# Nanobody variants against a histidine-containing phosphotransfer protein

The target was a histidine-containing phosphotransfer protein from a monocot plant (Liliopsida). Its binding site was a largely helical surface of hydrophobic, small polar and charged residues.

Target sequence: MAATALREQLNGLVNSMFAEGLLDQQFQQLQMLQDGSTPGFVAEVVTLFCEDSERILTELTKLMDQALVDYSKVDAYVHQLKGSSSSVGAQNVKLACIQFRQFCEENNKEGCVRALNVVKHEYYRLRSKFETMLQLESRIQAYENKQQN

Starting nanobody (VHH): EVQLVESGGGVVQPGRSLRLSCAASGFTLNGYLMHWVRQAPGKGLEWIGNIFSERFILYNPSLKSLVTISRDDSTNTLYLQMNSLRAEDTAIYYCARAGEYGVVTLEPRNALAYWGKGTLVTVSS

Predicted starting complex, target first:
Amino acid sequence: MAATALREQLNGLVNSMFAEGLLDQQFQQLQMLQDGSTPGFVAEVVTLFCEDSERILTELTKLMDQALVDYSKVDAYVHQLKGSSSSVGAQNVKLACIQFRQFCEENNKEGCVRALNVVKHEYYRLRSKFETMLQLESRIQAYENKQQN
Amino acid sequence: EVQLVESGGGVVQPGRSLRLSCAASGFTLNGYLMHWVRQAPGKGLEWIGNIFSERFILYNPSLKSLVTISRDDSTNTLYLQMNSLRAEDTAIYYCARAGEYGVVTLEPRNALAYWGKGTLVTVSS
């Protein structure tokens, strides 16, 4: 498959992610920062976001499993995930974090459990798309490296 | 009242390092996406990077190896460490707070809600 066809597939995937609300305008600005001298910038940002998100979700799961929930610690982790989501343009994850923080303010354990499940659902849906996006970008890079020698 | 006050600028020789500070008042830095932006004489605004937490800091890829952003929540202060300064790093340096979104690389002025007054860094022999 030629690099042009792969770029059309990548653009189509990213456009669908915007249409579904997975991404917002901040992600476009990350793409605009990537240039020929820094071809892996978006991939690095996406990788950092996913690694940080997995760590946070692991800790949140542990905290919500306790009989007495430490809502201050829960809120701090959700706040971190909200911030990283905002920075990469992960719109639906960010919105789920906002809702989660409201339940933390209320000390509402049942609400927090439901909100954690929503955050996980939106995150893993996004991660799946990011993995496909990174695969396409890697294939495009391989074609361009061959042509440049 | 939301205020951002940059400091630490001045004249510095090429190759030296410099740390800029941004004192925030009227809000806590924890909870907001904070940015550093600069403007060289006669040039447009250039986004340097942003920070939401110690674990999530993004940099302009062209500047990534030259700068470090950090934050001290106990003093409500944002920092920009710059290393190996060059004459082209001469600029007014601003800290800024985003509303809900990050920087527009070409027009950061329109994307950021609150700005400091800036601090001038002059890199000269």

All structures and binding outcomes here were computed, and none came from an assay. Numbering is sequential along each chain, with no antibody scheme applied.

In the starting model, the binder's CDR2 placed F52 against target H79 and G83, F56 among target L48, F49, S84, S87 and V88, and L58 on target V45. In the framework, W47 and P61 met target L33, and K64 formed a salt bridge with target E44. Each round was compared with the reference, the best design up to that point.

## 1. V104I

V104I in CDR3 left predicted binding about the same. Valine had grazed target Q29, whereas isoleucine lay against target L30 and L33 and made a backbone hydrogen bond to Q26. The added contacts brought no clear benefit, so valine stayed.

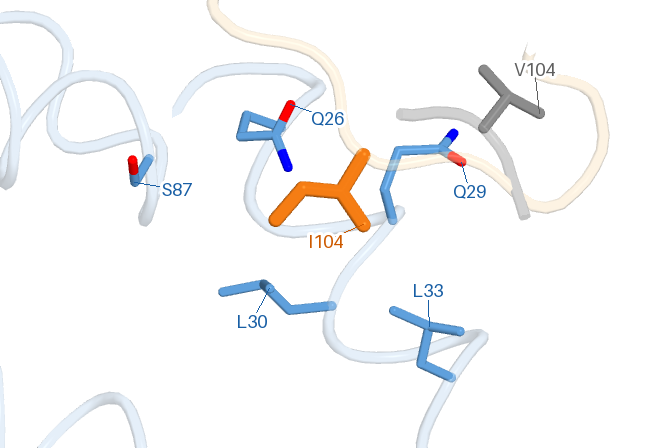
V104I near target Q26, Q29, L30 and L33, with the old side chain gray, the new one orange and target residues blue. The close-ups each come from a single predicted structure, whose polar contacts are dashed; the text counts only contacts that most of the models share.

## 2. F56L

F56L in CDR2 was computed to be unfavorable. Phenylalanine had covered the hydrophobic patch around target L48 and F49, and the leucine variant could not be placed reliably. The patch probably needed the ring's broader surface.

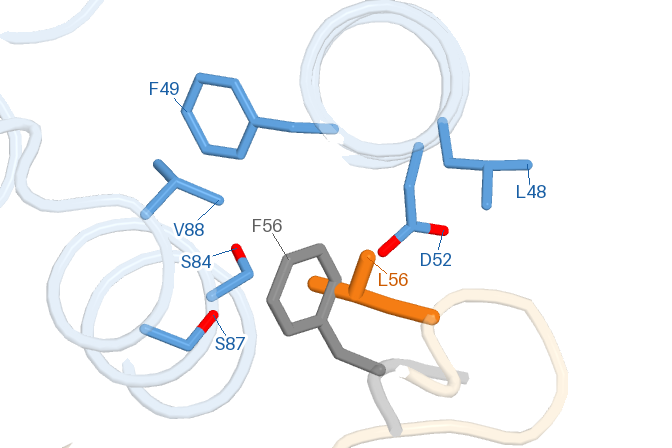
F56L with target L48, F49, S84, S87 and V88.

## 3. V103I

V103I in CDR3 was computed to be neutral. Valine had brushed target Q26, and isoleucine only skimmed Q25 and Q26, suggesting that the extra carbon found little to bury.

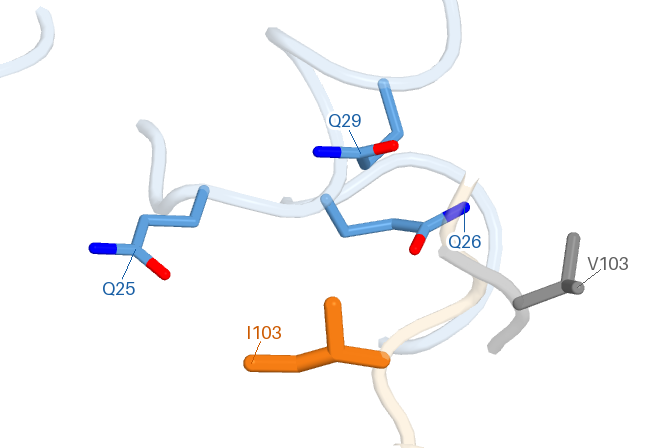
V103I beside target Q25, Q26 and Q29.

## 4. F52Y/F56L

The CDR2 variant F52Y/F56L was expected to be a weaker binder. Both phenylalanines had rested on the target helices, and no dependable pose emerged without them. Since F56L was unfavorable alone, the tyrosine's effect remained unknown.

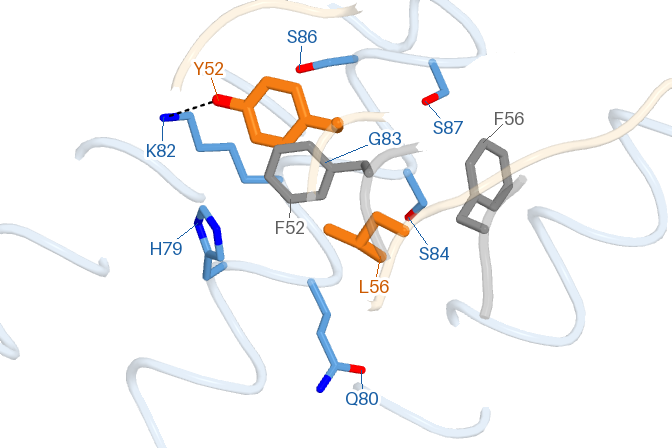
F52Y/F56L with target H79, G83, S84 and S87.

## 5. G31D

G31D in CDR1 was predicted to boost binding and became the reference. Glycine had made a backbone hydrogen bond to target H79, while aspartate only grazed H79 and K82. The pose shifted: binder N30 took up a backbone bond to target H79, binder L33 met target S86, and binder W47 reached target L30. The gain may have come from this resettling.

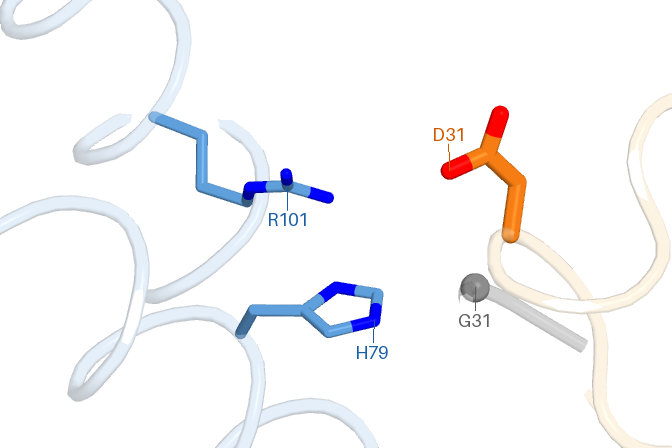
G31D near target H79 and R101.

## 6. N30S

N30S in CDR1 made little predicted difference and was not kept. Serine lost the backbone hydrogen bond to target H79, and binder Y101 lost its own to target K94. New packing of binder V103 against target Q26 may have compensated.

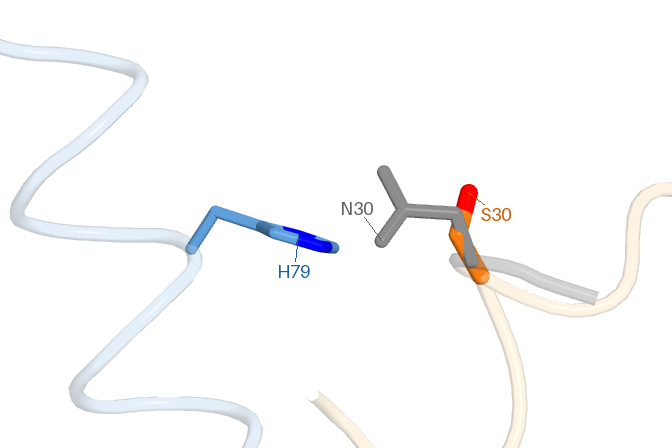
N30S beside target H79.

## 7. R55K

R55K in CDR2 was computed to be neutral. The binder's arginine had leaned on target Q80, close to the like-charged target R55. Lysine kept the charge and only brushed Q80, so reduced repulsion and lost packing may have cancelled.

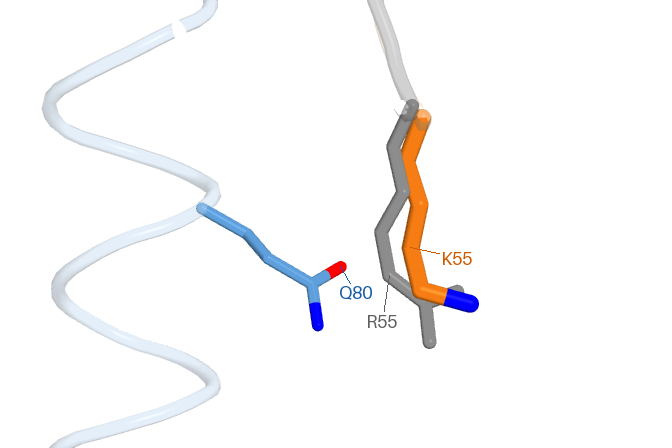
R55K next to target Q80.

## 8. D31Q/F52L

D31Q/F52L, spanning CDR1 and CDR2, was expected to be a much stronger binder, and both mutations were carried forward. Glutamine made a backbone hydrogen bond to target H79, which aspartate had only grazed. Leucine settled on target Q80, G83 and S84, whereas phenylalanine had covered H79 and G83.

The pose shifted again. Binder E100 gained a salt bridge with target K82, and binder V103 and L106 reached target Q26 and L33, respectively. Binder N30 lost its bond to target H79, and binder L33 its packing against target S86 and S87. A better overall fit was plausible, but neither mutation could be credited alone.

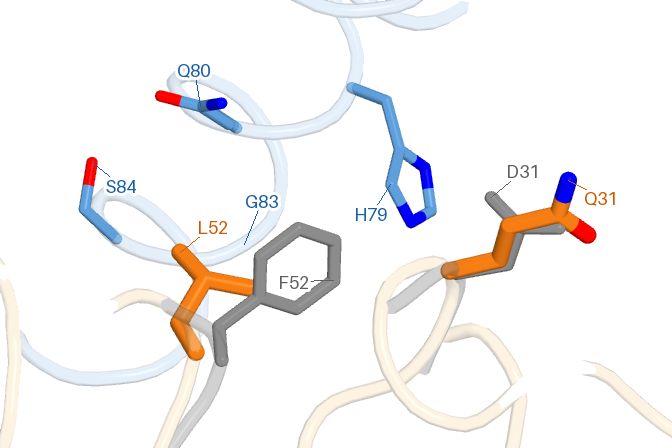
D31Q/F52L with target H79, Q80, G83 and S84.

## 9. T105N

T105N in CDR3 left predicted binding essentially unchanged. Both small polar side chains made only glancing contact with target Q29, consistent with a peripheral position.

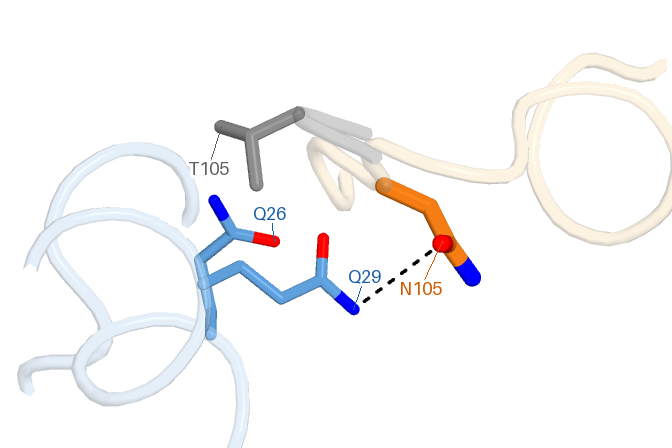
T105N near target Q26 and Q29.

## 10. L52T

L52T in CDR2 was predicted to diminish binding sharply. Leucine had covered target Q80, G83 and S84, while the threonine variant had no reliable pose. Glycine leaves a hollow on a helix, and threonine was probably too short and polar to fill it as leucine or phenylalanine could.

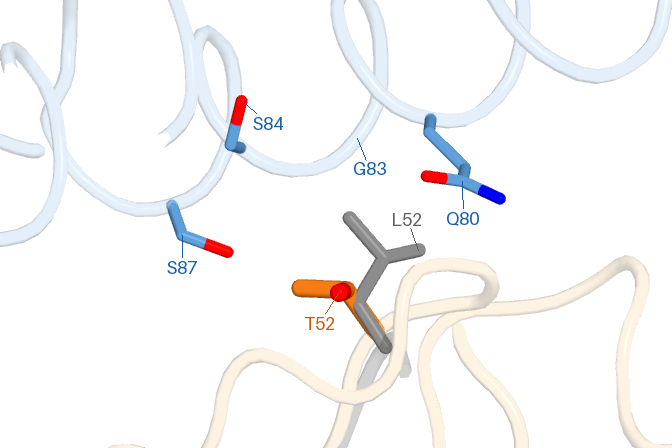
L52T with target Q80, G83, S84 and S87.

## 11. L33I

L33I in the binder's CDR1 was computed to be favorable and joined the reference. Leucine had skimmed target S87, whereas isoleucine sat against G83. Binder Y101 meanwhile lost its packing on target I98. Isoleucine's different branching may have suited this spot, though the new contact was not necessarily the cause.

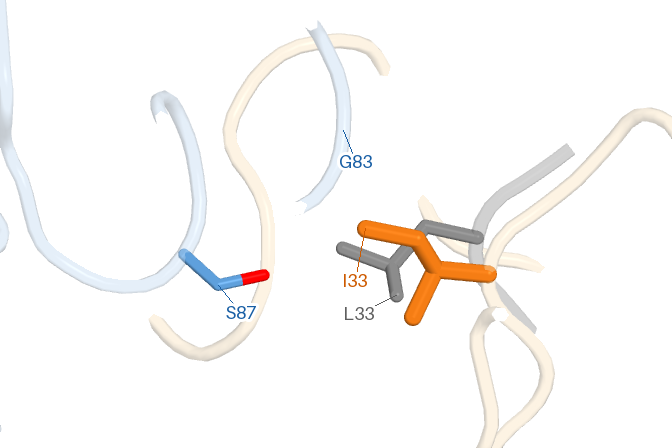
L33I beside target G83 and S87.

## 12. I57G

I57G in CDR2 was expected to give a weaker binder. Both residues made only faint contact with target L48, and binder L58 gained packing on target S87, so the contacts did not explain the loss. Glycine may have loosened the backbone next to binder F56.

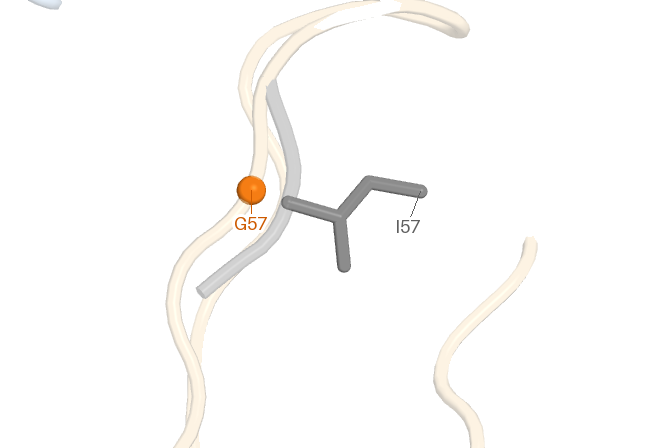
I57G, with no target residue near enough to be drawn.

## 13. R55Y

R55Y in CDR2 was computed to be unfavorable. Tyrosine lay against target R55, as the binder's arginine had, and removed the like-charge pairing, which should ordinarily help. The position may have preferred a long, flexible, charged side chain such as arginine or lysine.

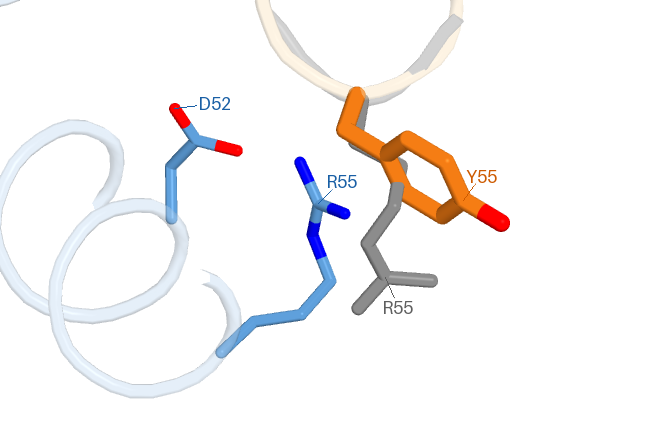
R55Y near target D52 and R55.

## 14. E100D

E100D in CDR3 had no clear effect on predicted binding. The shorter aspartate gave up the salt bridge with target K82 and only grazed it, suggesting that the bridge contributed little. Glutamate was retained.

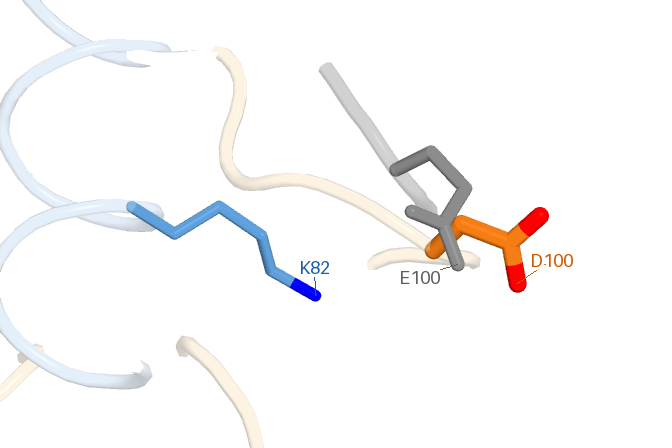
E100D beside target K82.

## 15. Y101G/V103I

The CDR3 pair Y101G/V103I was computed to be neutral. Tyrosine had brushed target S86 and K94, and valine had rested on target Q26. Neither replacement held a steady contact, so these interactions appeared dispensable.

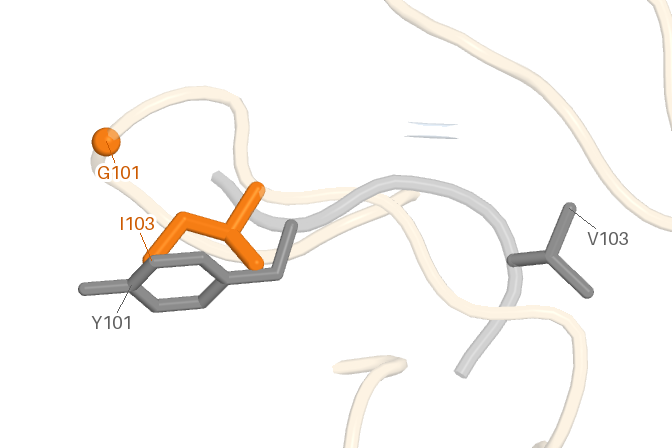
Y101G/V103I, with no target residue within drawing range.

## 16. I33E

I33E in CDR1 was expected to bind about as well as the reference, which kept isoleucine. Glutamate traded packing on target G83 for a light touch on S87, and binder L52 lost its packing on target Q80. This tolerance argued against the G83 contact alone explaining round 11.

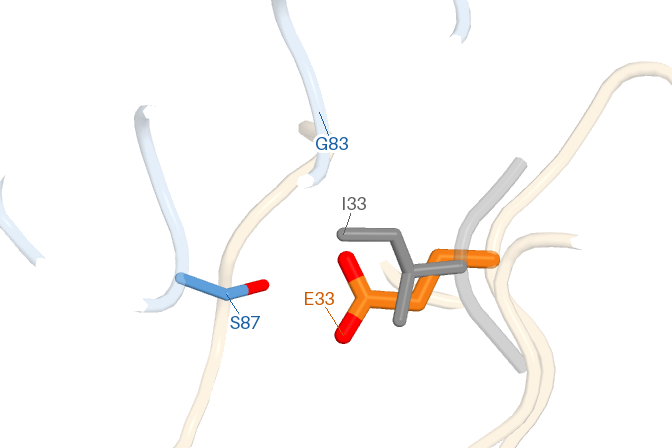
I33E near target G83 and S87.

## 17. Q31D/V104D

Q31D/V104D, in CDR1 and CDR3, was predicted to diminish binding. Binder position 31 kept its backbone hydrogen bond to target H79. Position 104 exchanged its backbone bond to target Q26 for packing and a hydrogen bond at target S87. Partly burying a carboxylate may have been costly, but the two mutations were not separated.

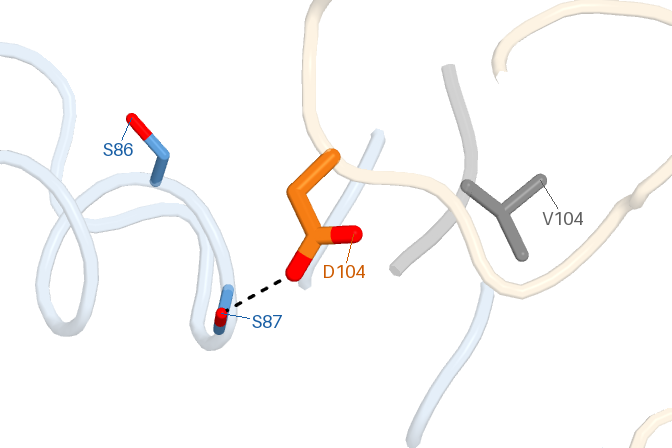
V104D with target S86 and S87.

## The best design and what the predictions favored

The best design came from round 11 and carried G31Q/L33I/F52L. It was expected to be a much stronger binder than the start, and its interface was modelled with confidence.

Final sequence: EVQLVESGGGVVQPGRSLRLSCAASGFTLNQYIMHWVRQAPGKGLEWIGNILSERFILYNPSLKSLVTISRDDSTNTLYLQMNSLRAEDTAIYYCARAGEYGVVTLEPRNALAYWGKGTLVTVSS

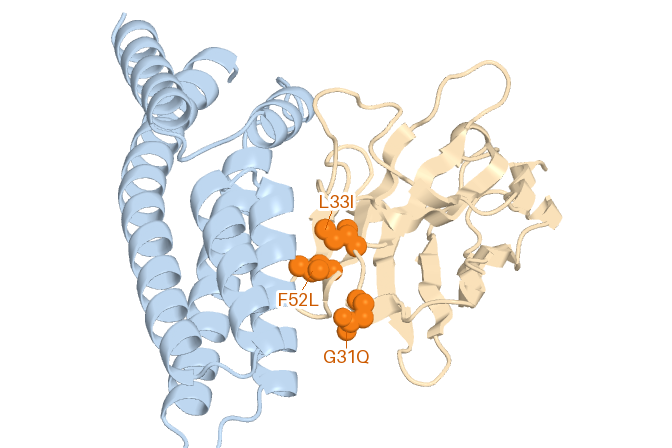
The final complex, with the target pale blue, the binder pale orange and side chains that differ from the start as orange spheres.

The predictions favored hydrophobic packing from CDR2: an aromatic F56 on the patch around target L48 and F49, and L52 over target Q80, G83 and S84. Leucine's benefit was seen together with binder Q31, which made a backbone bond to target H79. At binder position 33, isoleucine outranked leucine, and glutamate did about as well as isoleucine. Binder W47, L58, P61 and K64 held their starting contacts in the final model but were never varied.

CDR3 tolerated the changes tried at positions 100, 101, 103 and 105, as well as isoleucine at 104. The changes to avoid in the binder, by these predictions, were a short polar residue at 52, leucine in place of the ring at 56, tyrosine at 55, glycine at 57, and paired aspartates at 31 and 104.